A binder for this site has to satisfy two kinds of chemistry at once. The target, a BglG family transcription antiterminator from Lactobacillaceae (possibly a single domain of it), presents a largely helical surface where greasy and aromatic side chains mingle with charged ones. A 66-residue minibinder lays two helices against it. All structures and effects here come from computation and may not reflect real binding.

Target: MTIEKVINNNIVISRDEHQNELILMGRGLGFKAKRGAVIDMSKVEKIFRADSSEKLQQLSVLLNDITLEELEAASQILTQAKQILGECLSENELIALSDHIHNAIVRQNKGIALKNNLLWDIKRFYPQEFALGKLGLTLIAEKTGVKLDEDEAGFIALHLVEANMEKKVDDVDGMTRFIQEVIQILKYACRQEIDENSAYYYRFITHLKYLAQRVFKADLKDGQDEVMAKLVQKQYPTAYSHAKKVIDFIQQQYNCKLSADEYMYLTLHIEKLIRNTDHG

Starting binder: SEEDRERKRKILQKIDTRATAASELIEDIIEVLNSGNLDLERLGDLVIVASNQISKIGELVKELKQ

Computed backbone of the complex, before any changes:
């Protein structure tokens, strides 16, 4: 393999035997190297295959400023994330997360603090992703020597939430705000304390995450079992009235229509949240 | 494939939702049975909805196998 282009001291572009463009990364790989030089494959730590020349150009621009230590940290975060969150994560997420980490380090070195206004909501709604974000801070400190604060764990968590979606959504912050707004409407409608430490609350938040994804992706073609929904309304009339207020808010705010199944699911969840353990 | 993994992920989410609903309904079925004044109409309605959710899970499991 020979160098086709040097990006920086650690990154070069080459071609495989099929003329596919490759990005080769390793410490010192590009140092004092020139086009046509034989690549020291023992120094290669990562290889990326570009899908197209346009993608390669985009990645080359991003990679120019990213250090190997930042890439290593991002790679280890994503390895852990794949084990916990599943195999929905792609190679493109490595570059995006590395770029995010780089920018966070640049801000930290300049003394610029970026406050995460959703940090409390991220901890509550995305506990697995937030735990990975905190692990990420540890890995970043180990690989780069830079200590980032908990606000950055929240930003990493949101990156992981977005990366694990079926289709990229431009507004992960908006989905988090959706969940927060629904909870606020429910608390107002119920006029009672909701135990946010209960398993029922966790199940409710899980359901709201699924609903938010469907609302923001406009994928609301769910089942329409009106008979079952009517039975649930009959048996849980108070919870149904609260569910209706929540659904009316969602439909108006997000210009959508929710199914009869959603009335049923929200009613059942709300019933468990408002039940004062009177054990009837 | 990535498309197949996404399809299975959506099906698993649907199963999770219906299983949670069934579990919550079964809890209330047990509470009705333990009450001092057995409400047969409520018991019947809750069983119908819970059975429907479990049946829908069976259909979704078949979809996963395709």
């Amino acid at each position: 393999m020979t160098i086709e282009k040097v990006i920086n001291n650690n990154i070069v572009i080459s071609r495989d035997e099929h003329q596919n463009e490759l990005i080769l990364m390793g410490r010192g790989l590009g140092f004092k190297a020139k086009r046509g030089a034989v690549i020291d494959m023992s120094k290669v730590e990562k290889i990326f295959r570009a899908d197209s020349s346009e993608k390669l150009q985009q990645l080359s621009v991003l990679l120019n400023d990213i250090t190997l230590e930042e890439l290593e940290a991002a790679s280890q975060i994503l390895t852990q994330a794949k084990q916990i969150l599943g195999e929905c994560l792609s190679e493109n997420e490595l570059i995006a997360l590395s770029d995010h980490i780089h920018n966070a380090i640049v801000r930290q070195n300049k003394g610029i603090a970026l406050k995460n206004n959703l940090l409390w909501d991220i901890k509550r709604f995305y506990p697995q992703e937030f735990a990975l974000g905190k692990l990420g801070l540890t890995l970043i400190a180990e690989k780069t020597g830079v200590k980032l604060d908990e606000d950055e764990a929240g930003f990493i968590a949101l990156h992981l939430v977005e990366a694990n979606m079926e289709k990229k959504v431009d507004d992960v912050d908006g989905m988090t705000r959706f969940i927060q707004e629904v909870i606020q409407i429910l608390k107002y409608a119920c006029r009672q304390e909701i135990d946010e430490n209960s398993a029922y609350y966790y199940r409710f938040i899980t359901h709201l995450k699924y609903l938010a994804q469907r609302v923001f992706k406009a994928d609301l073609k769910d089942g329409q079992d009106e008979v079952m929904a009517k039975l649930v309304q009959k048996q849980y009339p108070t919870a149904y009235s609260h569910a209706k207020k929540v659904i009316d808010f969602i439909q108006q705010q997000y210009n959508c229509k929710l199914s009869a199944d959603e009335y049923m699911y929200l009613t059942l969840h709300i019933e468990k949240l408002i039940r004062n353990t009177d054990h009837g | 494939s990535e498309e197949d993994r996404e399809r299975k992920r959506k099906i698993l989410q649907k199963i999770d939702t219906r299983a949670t609903a069934a579990s919550e309904l079964i809890e209330d079925i047990i509470e009705v049975l333990n009450s001092g004044n057995l409400d047969l109409e409520r018991l019947g309605d809750l069983v119908i909805v819970a059975s429907n959710q479990i049946s829908k899970i069976g259909e979704l499991v078949k979809e996963l196998k395709q």

Each design makes one replacement in the best design so far, initially the starting binder, and is compared with it.

## Design 1: position 49

Val49, on the binder's second helix, rests against the target's Met228, Leu231 and Val232. Does methionine in its place improve predicted affinity?

Result: No, predicted affinity drops sharply. Methionine keeps those partners and reaches the target's Gln235, but the binder's Arg42 and Leu46 lose contacts. The longer side chain probably disturbs the helix's fit.

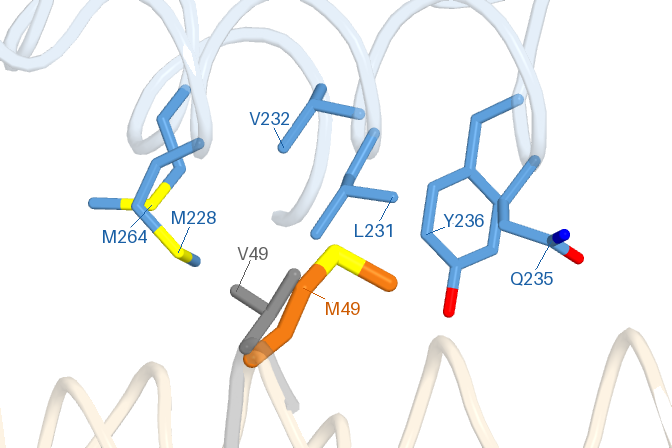
Methionine (orange) in place of Val49 (gray), with target residues including Met228, Leu231 and Val232 in blue. Each close-up shows one of several predicted models, with close polar atoms joined by dashes; the text counts only contacts that most of the models share.

## Design 2: position 25

Leu25, on the first helix, touches the target's Leu268. What is the expected effect of aspartate in its place?

Result: Binding is expected to diminish greatly. No reliable bound arrangement emerges, plausibly because a charge is costly against a greasy leucine.

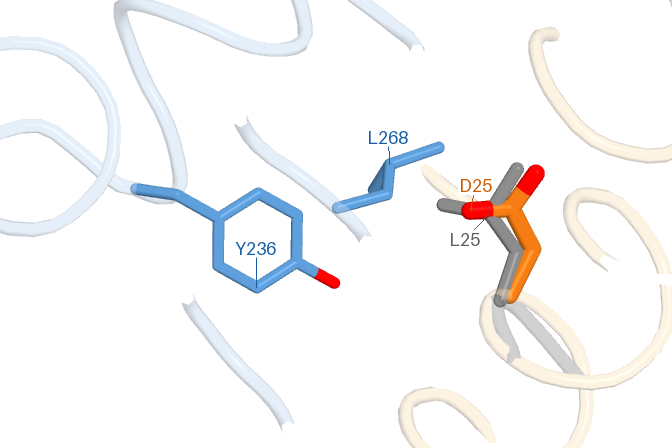
Aspartate in place of Leu25, overlaid on the earlier pose, near the target's Tyr236 and Leu268.

## Design 3: position 49

With tryptophan in place of Val49, beside the target's Met228, Leu231 and Val232, is the binder predicted to attach better?

Result: No, it attaches far less well in the model. The rings also reach the target's Tyr236, Met264 and Leu268, while the binder's Asp28, Arg42 and Leu46 lose contacts. Crowding seems to outweigh the added surface.

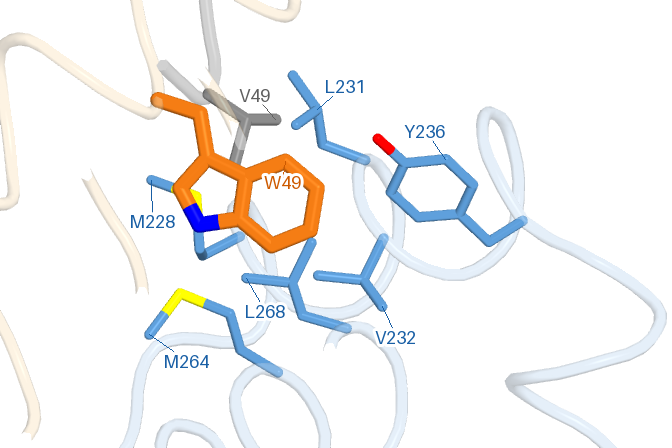
Tryptophan in place of Val49, with the target's Met228, Val232, Tyr236 and Leu268.

## Design 4: position 49

Does tyrosine in place of Val49, facing the same nonpolar trio, strengthen, weaken or preserve modelled binding?

Result: It weakens binding greatly, by this estimate. The binder's placement becomes uncertain, so bulk is only a suspected cause.

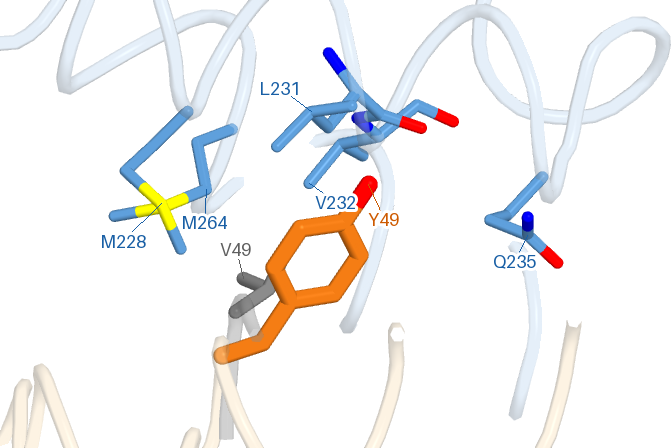
Tyrosine in place of Val49, with the target's Met228, Leu231 and Val232.

## Design 5: position 17

Thr17, on the first helix, leans on the target's Tyr265. What does glutamate in its place do to predicted binding?

Result: Positive, and the replacement is carried forward. Glutamate keeps Tyr265, lies against the target's Tyr210 and His207, hydrogen-bonds to that histidine and forms a salt bridge with Arg214. Its length and negative charge appear to engage partners that threonine misses.

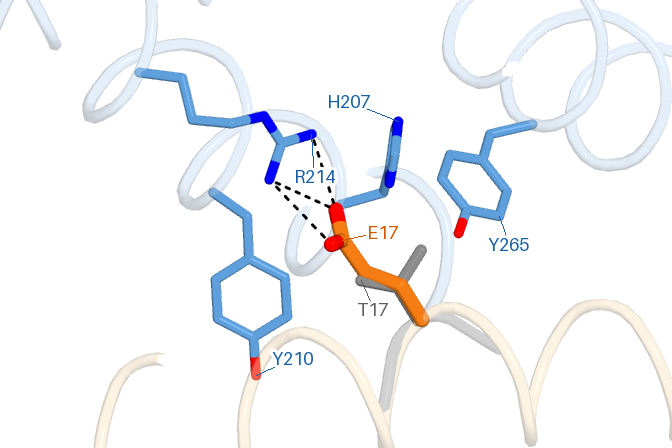
Glutamate in place of Thr17, with the target's His207, Tyr210, Arg214 and Tyr265.

## Design 6: position 6

Glu6, early in the first helix, touches the target's like-charged Glu166. Does arginine in its place improve predicted affinity?

Result: No, predicted affinity is steady, and Glu6 stays. Arginine removes the like-charge pairing and still touches Glu166, but forms no salt bridge. Water may screen charges beside this target loop.

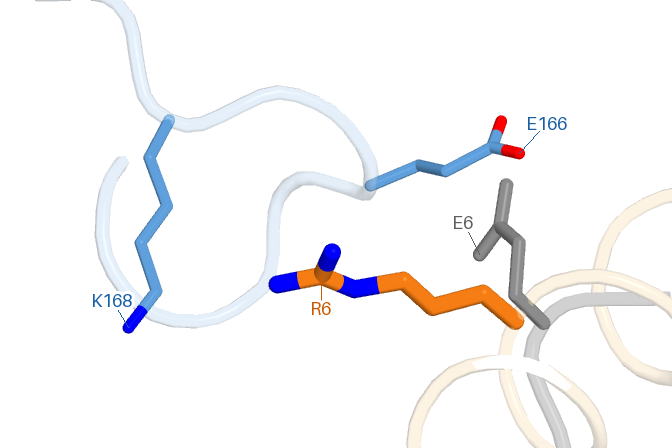
Arginine in place of Glu6, with the target's Glu166 and Lys168.

## Design 7: position 49

What is the expected effect of leucine in place of Val49, against the target's Met228, Leu231 and Val232?

Result: Binding is expected to diminish, though less than with the other replacements here. Leucine keeps all three partners, but the binder's Glu17, Glu27 and Leu46 each lose a contact. Even one extra carbon, with different branching, seems to unsettle the fit.

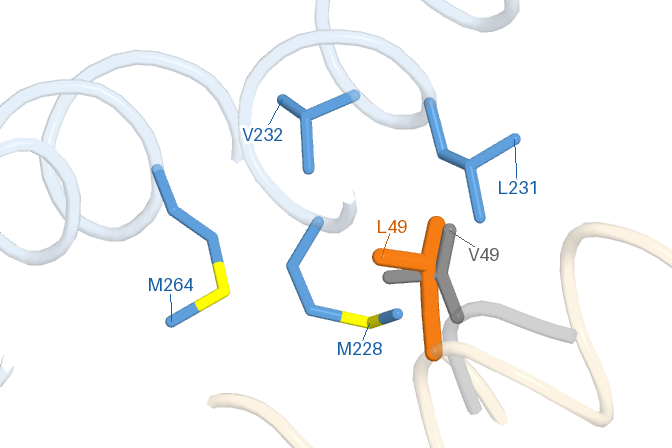
Leucine in place of Val49, with the target's Met228, Leu231 and Val232.

## Design 8: position 6

With phenylalanine in place of Glu6, next to the target's Glu166, is the binder predicted to attach better?

Result: No, it attaches about as before in the model, so Glu6 remains. The ring touches the target's Met165 as well as Glu166. With acidic, basic and aromatic residues faring alike, this position probably contributes little.

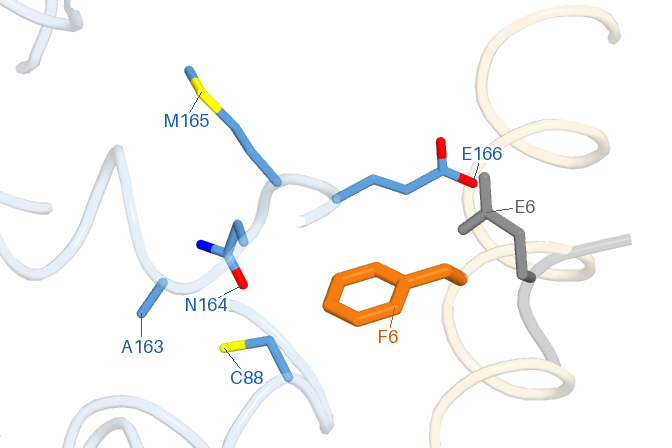
Phenylalanine in place of Glu6, with the target's Asn164, Met165 and Glu166.

## Design 9: position 42

Arg42, on the second helix, hydrogen-bonds to the target's Gln235, including its backbone, and sits near the like-charged Arg275. Does phenylalanine in its place strengthen, weaken or preserve modelled binding?

Result: It weakens binding greatly, by this estimate. Without a dependable structure there are no contacts to explain why, though a rigid, nonpolar ring may suit this polar spot poorly.

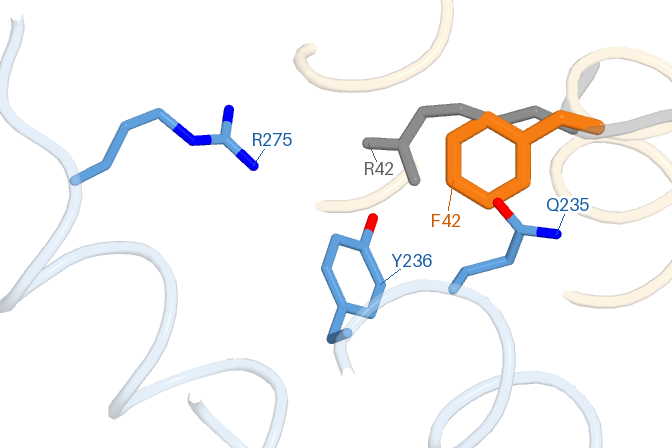
Phenylalanine in place of Arg42, overlaid on the earlier pose, near the target's Gln235, Tyr236 and Arg275.

## Design 10: position 25

What is the predicted effect of isoleucine in place of Leu25, the partner of the target's Leu268?

Result: Neutral, and Leu25 stays. Isoleucine keeps that contact. Taken with aspartate, this suggests that greasiness matters more here than exact shape.

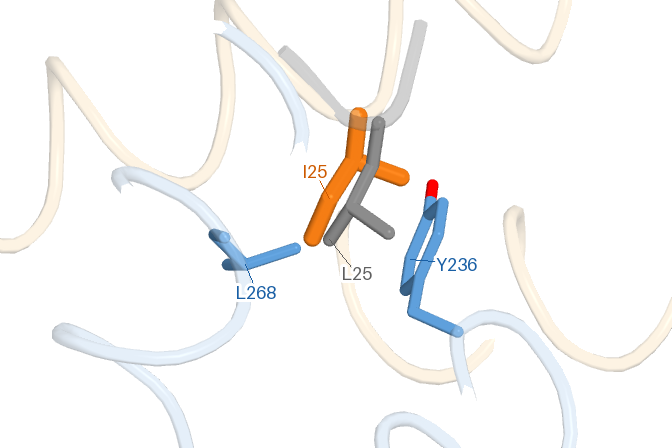
Isoleucine in place of Leu25, with the target's Tyr236 and Leu268.

## Design 11: position 24

Glu24, on the first helix, hydrogen-bonds to the target's His269 and touches Lys272, with a backbone hydrogen bond there too. Does phenylalanine in its place improve predicted affinity?

Result: Yes, predicted affinity improves, and Phe24 joins Glu17 in the best design so far. The hydrogen bonds go, but the ring nestles among the target's Tyr200, Leu268, His269 and Lys272. Covering their rings and carbon chains is probably worth more than the lost bonds.

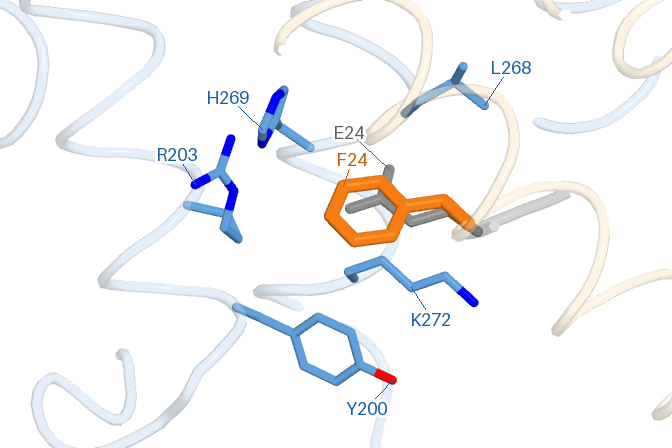
Phenylalanine in place of Glu24, with the target's Tyr200, Leu268, His269 and Lys272.

## Design 12: position 46

Leu46, on the second helix, lies against the target's Gln235 and Tyr236. What is the expected effect of phenylalanine in its place?

Result: Essentially none is expected, so Leu46 remains. The ring meets the same partners, while the binder's Asp28 and Asp45 each lose a contact. Extra bulk appears tolerated but unrewarded.

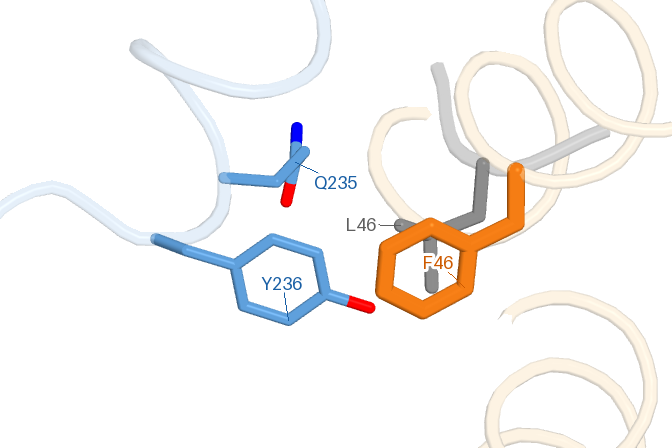
Phenylalanine in place of Leu46, with the target's Gln235 and Tyr236.

## Design 13: position 45

Asp45, on the second helix, touches the target's Leu231, hydrogen-bonds to Gln235 and forms a salt bridge with Lys234. With valine in its place, is the binder predicted to attach better?

Result: No, modelled attachment is about as before, and Asp45 stays. Valine still touches Leu231 and Gln235, but both polar links vanish, as does the bridge from the binder's Glu41 to Lys234. These links may be worth little, or be offset by new ones on the first helix.

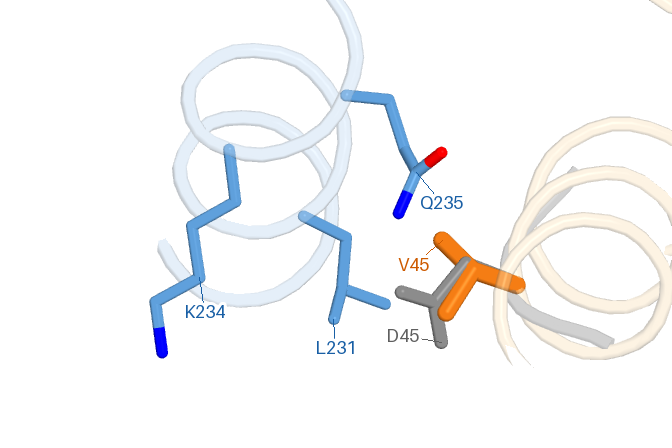
Valine in place of Asp45, with the target's Leu231, Lys234 and Gln235.

## Design 14: position 24

Phe24 sits among the target's Tyr200, Leu268, His269 and Lys272. Does tyrosine in its place strengthen, weaken or preserve modelled binding?

Result: It preserves binding, by this estimate, and Phe24 is kept. The contacts are unchanged and the hydroxyl gains no hydrogen bond to the target, suggesting that the ring does the work.

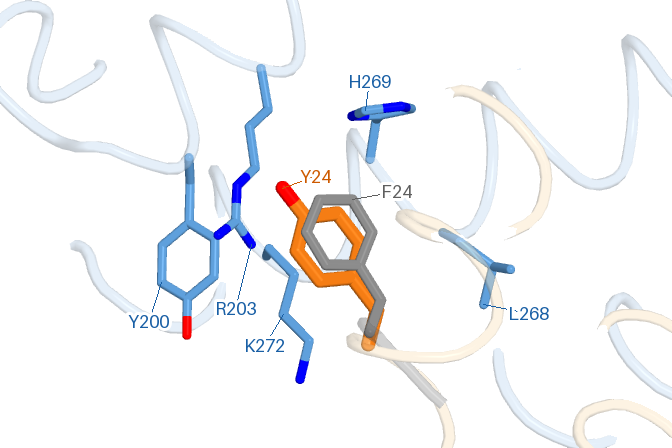
Tyrosine in place of Phe24, with the target's Tyr200, Leu268, His269 and Lys272.

## Design 15: position 42

What is the predicted effect of glutamine in place of Arg42, which hydrogen-bonds to the target's Gln235?

Result: Neutral, so Arg42 remains. Glutamine touches Gln235 without hydrogen-bonding to it. Those bonds therefore look dispensable, and phenylalanine's trouble more likely lies in its shape or greasiness.

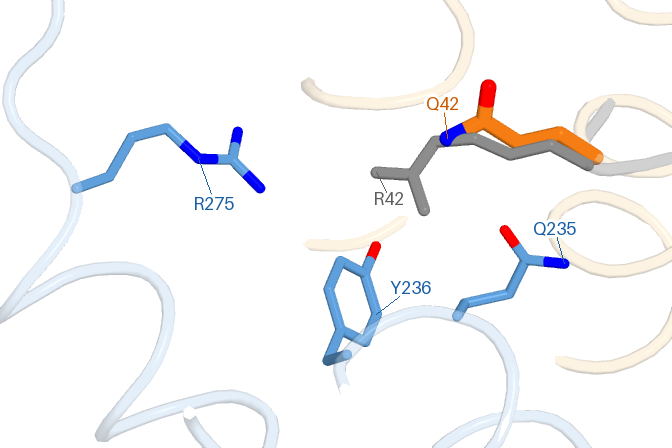
Glutamine in place of Arg42, with the target's Gln235, Tyr236 and Arg275.

## Design 16: position 52

Asn52, on the second helix, touches the target's Met228. Does serine in its place improve predicted affinity?

Result: No, predicted affinity is steady, and Asn52 stays. Serine also reaches Met228, so a smaller polar residue seems sufficient.

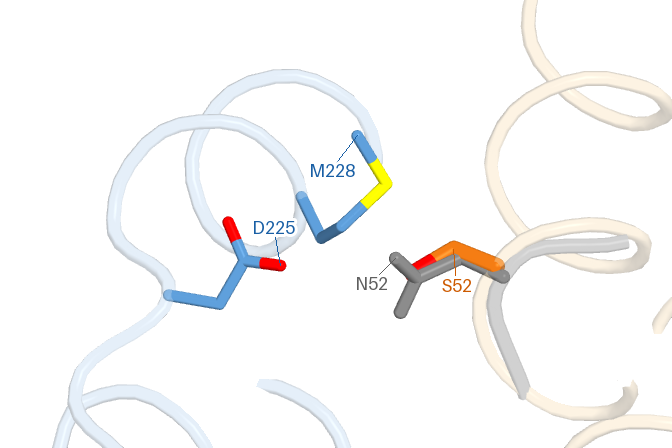
Serine in place of Asn52, with the target's Asp225 and Met228.

## Design 17: position 31

Glu31, on the first helix, forms a salt bridge with the target's Arg275. What is the expected effect of tyrosine in its place?

Result: No real change is expected, and Glu31 remains. Tyrosine gives up the bridge and only grazes the target's His279. The loss may be cheap because the binder's Asp28 also pairs with Arg275.

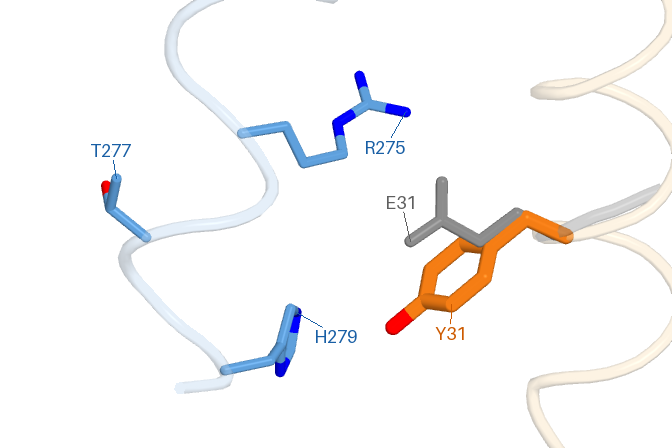
Tyrosine in place of Glu31, with the target's Arg275, Thr277 and His279.

## What this target wants

The best design overall has glutamate in place of Thr17 and phenylalanine in place of Glu24, and is predicted to bind far better than the starting binder.

Final binder: SEEDRERKRKILQKIDERATAASFLIEDIIEVLNSGNLDLERLGDLVIVASNQISKIGELVKELKQ

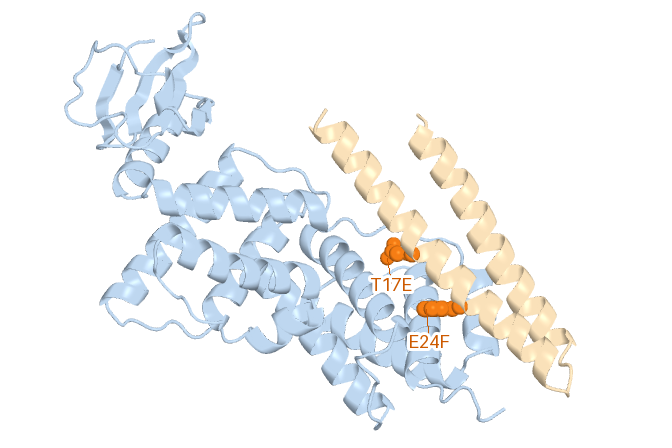
The final complex, with the target pale blue, the binder pale orange and the replaced side chains as orange spheres.

On the binder's first helix, the predictions favor glutamate at 17, reaching the target's His207 and Arg214, and phenylalanine or tyrosine at 24, among Tyr200, Leu268, His269 and Lys272. They favor leucine or isoleucine at 25, against the target's Leu268. On the second helix, they favor compact valine at 49, against the target's Met228, Leu231 and Val232, and a flexible polar residue, arginine or glutamine, at 42.

Binder positions 6, 31, 45, 46 and 52 accept the replacements tried with little predicted change. The things to avoid, by these predictions, are aspartate at 25, phenylalanine at 42 and side chains larger than valine at 49, even when they touch more of the target.